The site to be bound on this target is a strip of mixed character. One edge strand offers its backbone for pairing, with greasy side chains along it. A short helix next to it presents a tryptophan beside a glutamate, and a loop near the far end of the chain alternates apolar residues with an arginine. A binder must therefore satisfy backbone hydrogen bonds, cover oily patches and answer isolated charges, all on one small face. The target is the polymerase beta nucleotidyltransferase domain-containing protein from Spirochaetaceae, and the binder is a minibinder of 67 residues.

Every structure and every binding outcome described here was computed; none was measured.

Target sequence: MARILIDEKSWIKLTGIFEKLYPKSLIWAYGSRIDGTAHSGSDLDLAIVDYGQDDRDYMGLKKAIQESNIPFLIDIFELDKLPDSFQQEIKRSYAVLYNGKVQRNLGVP
Starting binder: MSEKEKKAFEKAEKEFRKIIEELIKEGEIEPDVELVRALLDENGRFTFHFKAKKNGKPIILILESEN

In the starting model, the binder's third strand (Lys57 to Glu64) paired with the target's Ala2, Ile4, Ile6 and Glu8, while its first strand paired with the target's Arg104 and Leu106. Helix 1 lay over the target's Met1. Each variant below was built on the incumbent, the best design so far, and was compared with it.

## Positions 16, 61, 62 and 63

The first variant joined F16Y in helix 1 with L61A, I62L and L63I in strand 3. Logged as a prediction, the set improved affinity for the target, and all four replacements were carried forward. Binder residue 62 kept its backbone pairing with the target's Ile4 and its contact with Trp11, and as leucine it also reached Leu97. Residue 63 moved its contact from the target's Arg3 to Met1, while Tyr16 largely gave up Met1. The longer reach of Leu62 over an apolar patch may have helped, but the four changes cannot be separated.

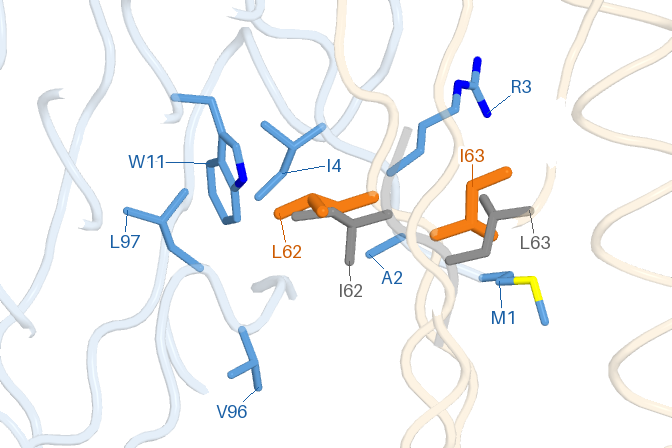
I62L and L63I near the target's Met1, Ile4, Trp11 and Leu97, with the old side chains in gray, the new ones in orange and the target's residues in blue. Throughout, dashed lines are the polar contacts of just the one model drawn; only those that persist from model to model count as bonds in the text.

## Position 51

The next variant carried K51Q, in strand 2. Scored by computation, it was detrimental, and Lys51 stayed. The lysine had sat close to the target's Glu8, with which it formed a salt bridge in the starting model. Glutamine made a hydrogen bond to Glu8 but had no positive charge to offer, a plausible reason for the loss. Pairing between the binder's first strand and the target's Arg104 and Leu106 also disappeared from the model.

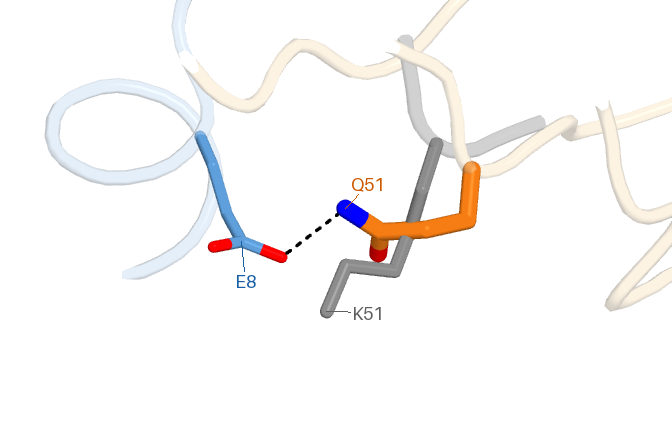
K51Q beside the target's Glu8.

## Position 60, lysine

I60K placed a charge in the middle of strand 3. For predicted binding to the target, it was severely harmful, and the incumbent kept Ile60. The isoleucine had paired through its backbone with the target's Ile6 while its side chain lay against Glu8 and Trp11. Lysine retained all of these contacts, so the contact pattern alone does not explain the size of the drop. A likely cause is the cost of putting a charged group where an apolar one had rested near Trp11.

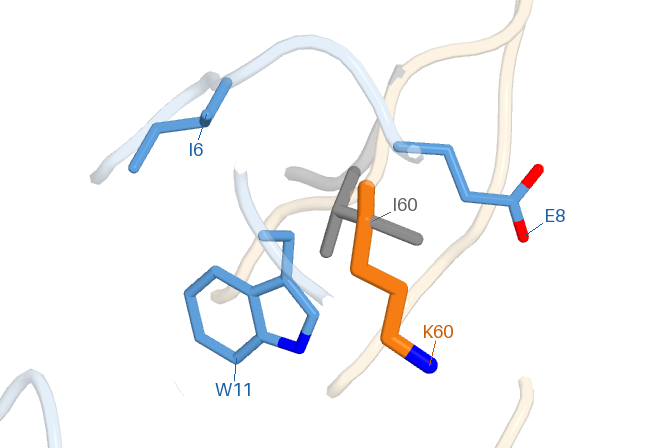
I60K facing the target's Ile6, Glu8 and Trp11.

## Positions 40, 59, 60 and 62

This variant combined L40E in strand 1 with I59V, I60L and L62I in strand 3. The set probably impairs binding badly, by the computed ranking, and it was dropped. Glu40 gained a salt bridge with the target's Arg104 and kept the contact with Leu106 that Leu40 had made. In strand 3, Leu60 no longer touched the target's Glu8, Ile62 lost Ile4's side chain and Leu97, and Val59 exchanged Ile6 and Asp7 for Leu5. The thinner apolar contact in strand 3 may have outweighed the new salt bridge, though no single replacement can be blamed.

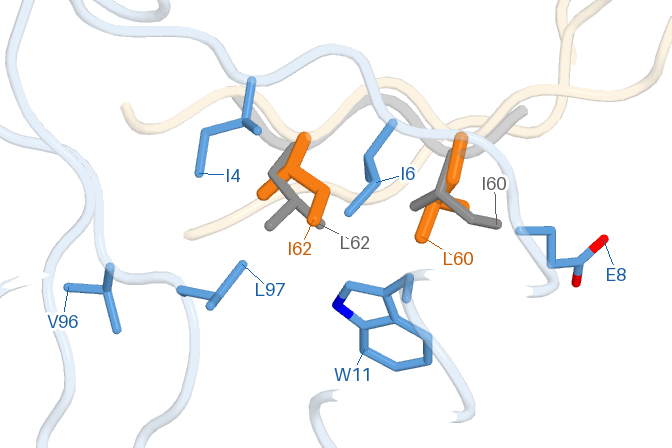
I60L and L62I alongside the target's Ile4, Glu8, Trp11 and Leu97.

## Positions 38, 39, 42 and 62

Here A38L and L39P in strand 1 were joined by E42D in the following loop and L62I in strand 3. Logged as a prediction, affinity worsened, and the incumbent stood. Ala38 had paired through its backbone with the target's Leu106, and Leu39 had covered Gln103 and Asn105. Leu38 lost that pairing, Pro39 touched nothing steadily, and the binder shifted on the surface, giving up the salt bridge between its Glu5 and the target's Arg104. Proline lacks a backbone N–H and often disrupts strands, which may have contributed, but the set was tested only as a whole.

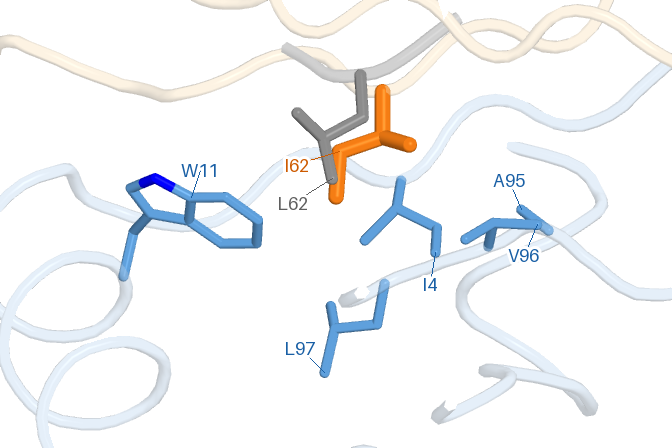
L62I near the target's Ile4, Trp11, Val96 and Leu97.

## Positions 5, 35, 49 and 63

This variant brought together E5I in helix 1, L35V in strand 1, H49F in strand 2 and I63L in strand 3. Scored by computation, it was strongly detrimental, and none of the four was kept. In the incumbent, Glu5 held the target's Arg104 in a salt bridge, Leu35 covered Val108, and Ile63 lay on Met1, while His49 was only near Trp11. The model could not place the altered binder reliably, so its new contacts cannot be read. Losing the negative charge opposite Arg104 is one possible factor among four.

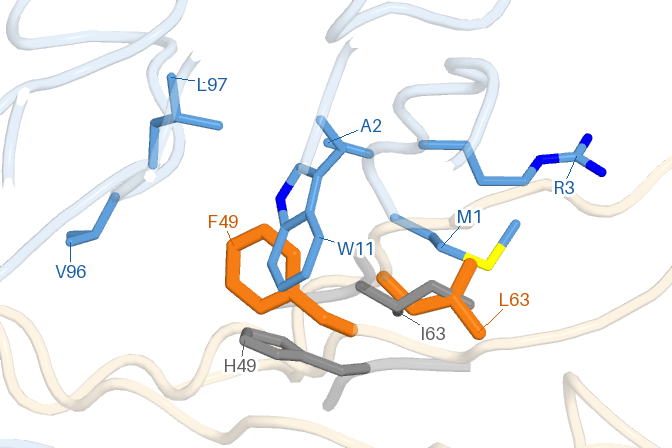
H49F and I63L near the target's Met1, Arg3 and Trp11.

## Position 60, valine

I60V trimmed the strand 3 isoleucine by one carbon. For predicted binding to the target, it was harmful, and Ile60 remained. Valine kept the backbone pairing with the target's Ile6 and still lay against Glu8 and Trp11. Because it is smaller, it probably covered that surface less fully. Elsewhere, the binder's Leu23 left the target's Leu5, and Ala38 lost its pairing with Leu106.

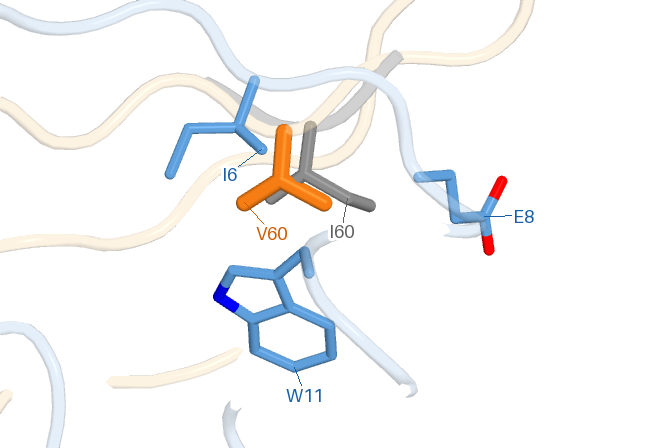
I60V against the target's Ile6, Glu8 and Trp11.

## Position 15

E15F exchanged a charged helix 1 residue for a large aromatic one. It probably impairs binding, and the predicted loss was large, so Glu15 was retained. Both side chains rested on the target's Met1, which means this local contact does not account for the result. The missing negative charge is a possible reason. The model also lost the contact between the binder's Leu23 and the target's Leu5, along with the pairing of Ala38 with Leu106.

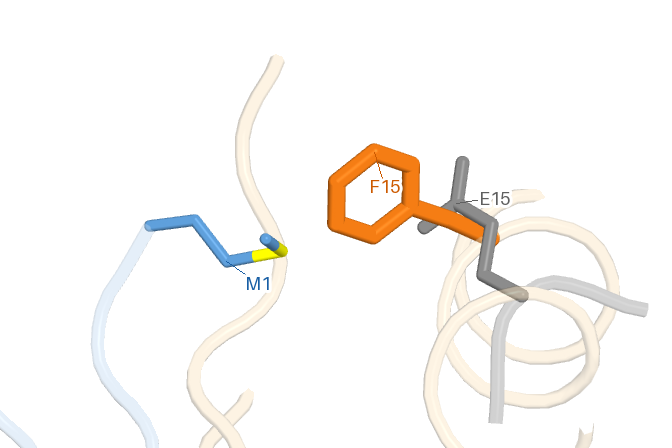
E15F at the target's Met1.

## Position 41

D41G removed the side chain of a residue at the end of strand 1. Logged as a prediction, affinity was maintained, with no clear difference either way, and Asp41 stayed in the incumbent. The aspartate had only brushed the target's Asn99 and Gln103, and glycine lay equally loosely beside Asn99, Lys101, Val102 and Gln103. A side chain with so little to hold was probably cheap to lose. Some contacts elsewhere changed, with gains and losses on both sides.

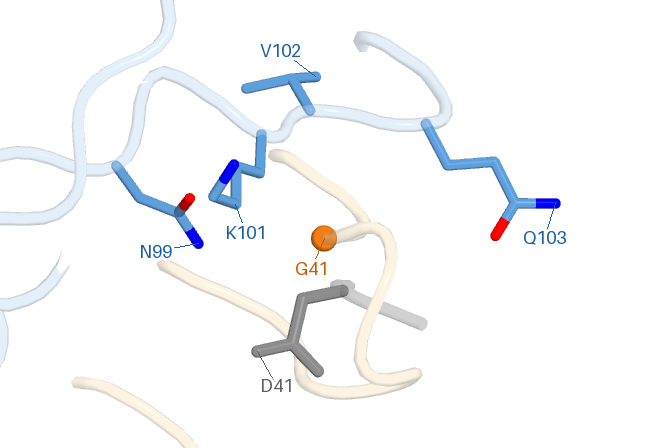
D41G near the target's Asn99, Lys101, Val102 and Gln103.

## Positions 5, 39, 40 and 62

This variant paired E5H in helix 1 with L39A and L40A in strand 1 and L62I in strand 3. Scored by computation, it was detrimental, and the incumbent was unchanged. His5 no longer held the target's Arg104. Ala39 left Gln103 and Asn105 for Val102, and Ala40 still touched Leu106 but lost the backbone pairing with Arg104 that Leu40 had made. Two shortened apolar side chains probably left less surface covered, though the separate contributions remain unknown.

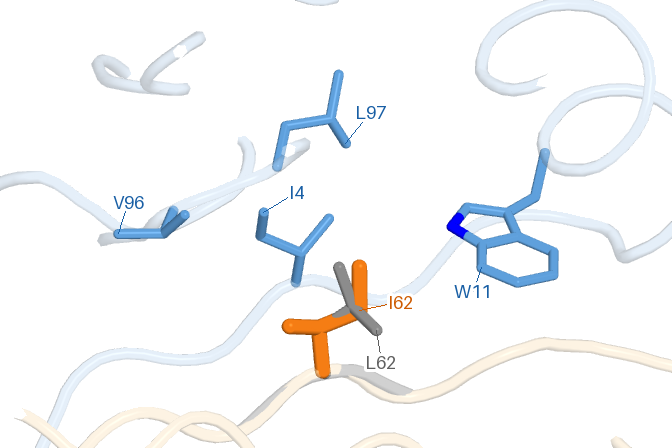
L62I near the target's Ile4, Trp11, Val96 and Leu97.

## Position 46

F46V replaced an aromatic residue of strand 2. For predicted binding to the target, it was harmful, and Phe46 was kept. The phenylalanine had lain against the target's Leu106, whereas valine made no lasting contact with the target. The smaller side chain probably could not fill the same space. The binder also shifted, and its first strand now paired with Arg104 through Ala38, where it had previously paired with Leu106.

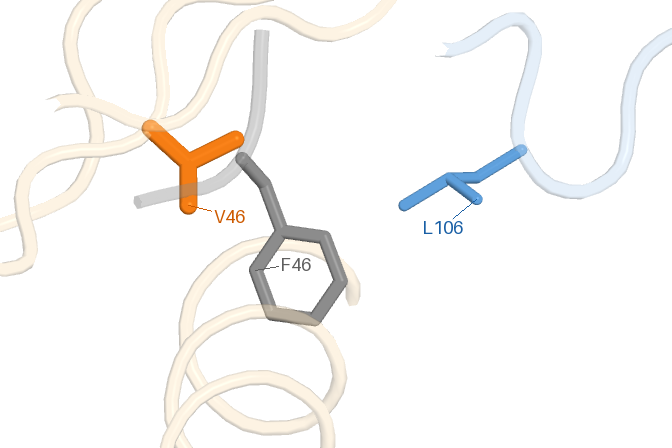
F46V at the target's Leu106.

## Positions 16, 35, 62 and 64

Y16F in helix 1, L35F in strand 1, and L62I and E64H in strand 3 made up this variant. The combination probably impairs binding, according to the prediction, and it was not carried forward. Phe16 gained contact with the target's Met1, but Phe35 lost the hold on Val108 that Leu35 had provided. His64 kept the backbone pairing with Ala2 and turned from Ala95 and Val96 to Tyr94, losing its side-chain hydrogen bond to the backbone of Val96. The lost apolar contact at position 35 may have mattered, but the set does not isolate it.

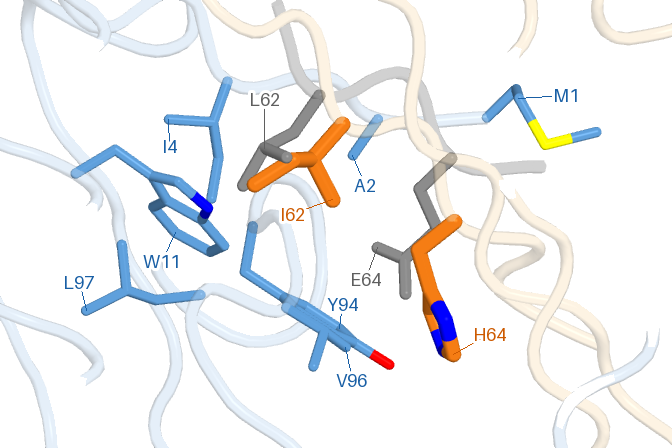
L62I and E64H near the target's Ala2, Ile4, Trp11, Tyr94 and Val96.

## Positions 42, 60, 61 and 66

This variant contained E42K and E66Q, both in loops, with I60M and A61G in strand 3. Logged as a prediction, affinity worsened sharply, and all four were set aside. Met60 preserved Ile60's backbone pairing with the target's Ile6 and its contacts with Glu8 and Trp11. Residues 42 and 61 touched the target only lightly before and after, and Gln66 came near Met1. The contacts do not explain so large a fall. Glycine's flexibility within a pairing strand is one possibility.

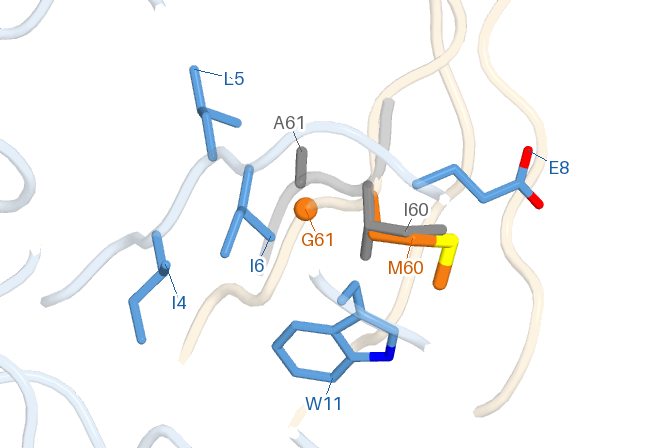
I60M and A61G near the target's Leu5, Ile6, Glu8 and Trp11.

## Positions 35, 40, 51 and 62

L35Y and L40I in strand 1, K51F in strand 2 and L62Y in strand 3 were introduced together. Scored by computation, the variant was strongly detrimental, and the incumbent held. Phe51 lay on the target's Glu8 and Trp11 but brought no charge to the glutamate. Tyr62 paired with Ala2 where Leu62 had paired with Ile4, and Tyr35 moved from Val108 to Pro109. The whole binder had shifted, perhaps because the bulkier aromatic side chains did not fit the earlier arrangement.

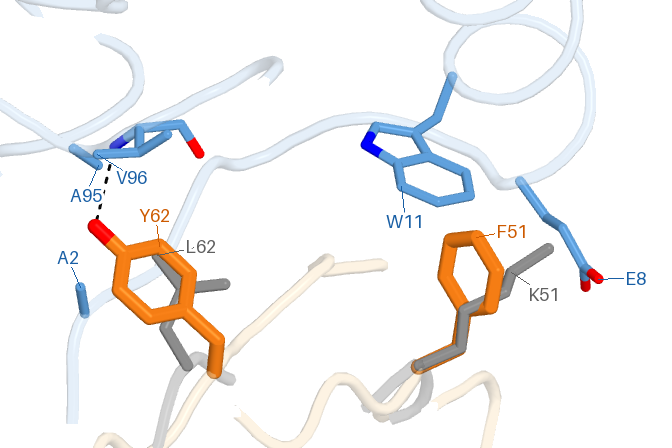
L62Y and K51F near the target's Ala2, Glu8, Trp11 and Val96, with the old binder laid onto the new pose.

## Position 64

E64H was now tried alone, near the end of strand 3. For predicted binding to the target, it was beneficial, and His64 entered the incumbent. The backbone pairing with the target's Ala2 survived. Glu64 had also touched Ala95 and Val96 and hydrogen-bonded to the backbone of Val96; His64 gave up Val96 and lay on Tyr94 and Ala95. An aromatic ring may suit this largely apolar patch better than a carboxylate, although the lost hydrogen bond argues the other way.

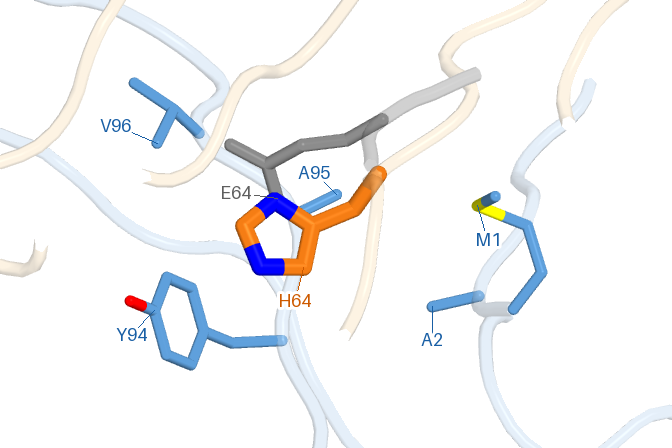
E64H near the target's Ala2, Tyr94, Ala95 and Val96.

## Positions 15, 23, 45 and 60

This variant joined E15Y and L23Y in helix 1 with R45V in strand 2 and I60Y in strand 3. The set probably impairs binding, with a large predicted loss, and it was discarded. Tyr15 added hydrogen bonds to the target's Met1 backbone and Arg3, but Tyr23 lost Arg3, Val45 lost the hydrogen bond Arg45 had made to Tyr94, and Tyr60 no longer touched Glu8. The bulk of Tyr60 may have fitted poorly, though four simultaneous changes leave this open.

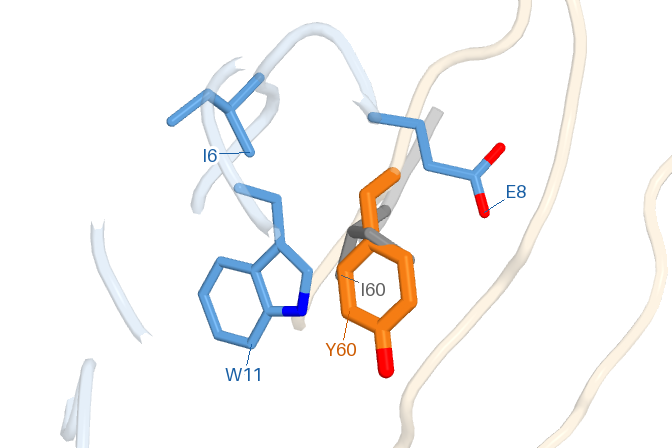
I60Y facing the target's Ile6, Glu8 and Trp11.

## Positions 9, 35, 61 and 62

F9Y in helix 1, L35M in strand 1, and A61I and L62I in strand 3 formed this variant. Logged as a prediction, affinity improved, and all four replacements were adopted. Tyr9 still lay on the target's Leu106, and Met35 on Val108. Ile61 made a firm contact with Leu5, which Ala61 had only approached. Ile62 kept Ile4 and Trp11 while giving up Leu97. The added apolar contact at position 61 may have contributed, but the gain belongs to the set.

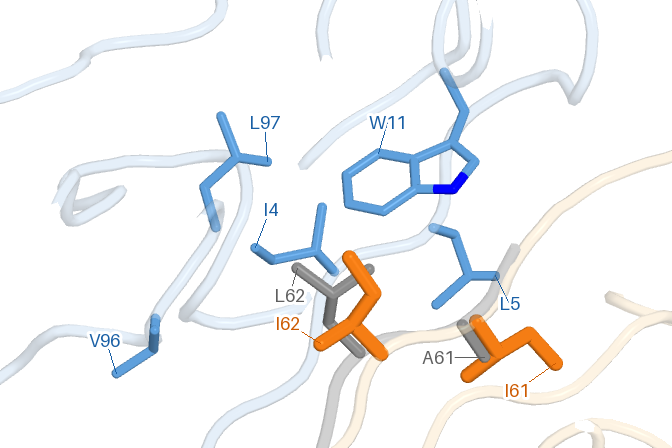
A61I and L62I near the target's Ile4, Leu5, Trp11 and Leu97.

## The resulting design

The last incumbent was the best design overall, and its predicted binding was far better than that of the starting binder.

Final binder: MSEKEKKAYEKAEKEYRKIIEELIKEGEIEPDVEMVRALLDENGRFTFHFKAKKNGKPIIIIIHSEN

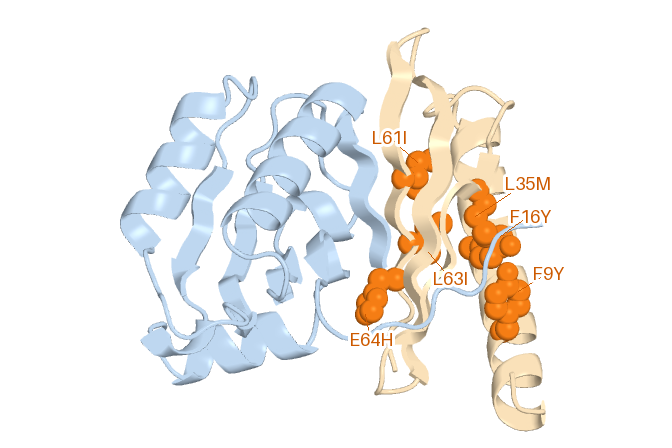
The whole final complex, with the target in pale blue, the binder in pale orange and the side chains that differ from the start as orange spheres.

## What this target wants from a binder

The predictions favor a binder strand that pairs with the target's Ala2, Ile4, Ile6 and Glu8, with isoleucine at position 60 against Trp11. Valine and lysine each lost there alone; leucine, methionine and tyrosine lost only in company. Position 62 appears to accept leucine or isoleucine, since each appeared in an improved set. Histidine at 64 was favored when tested alone, and isoleucine at 61 as part of a set.

Around this strand, the predictions favor phenylalanine at 46 to cover Leu106, lysine at 51 to answer Glu8, and glutamate at 15 near Met1. Glutamate at 5, opposite Arg104, and leucine at 39 and 40 are also worth keeping, though their replacements were tested only in combinations. Leucine or methionine at 35 can cover Val108. Position 41 seems free to vary.

What to avoid, on this evidence, is a charge or a smaller side chain at position 60, loss of the positive charge at 51, and a trimmed side chain at 46. Proline at 39 is a more tentative warning. Retained contacts were no guarantee of a good prediction, so the character and size of a side chain deserve as much attention as what it touches.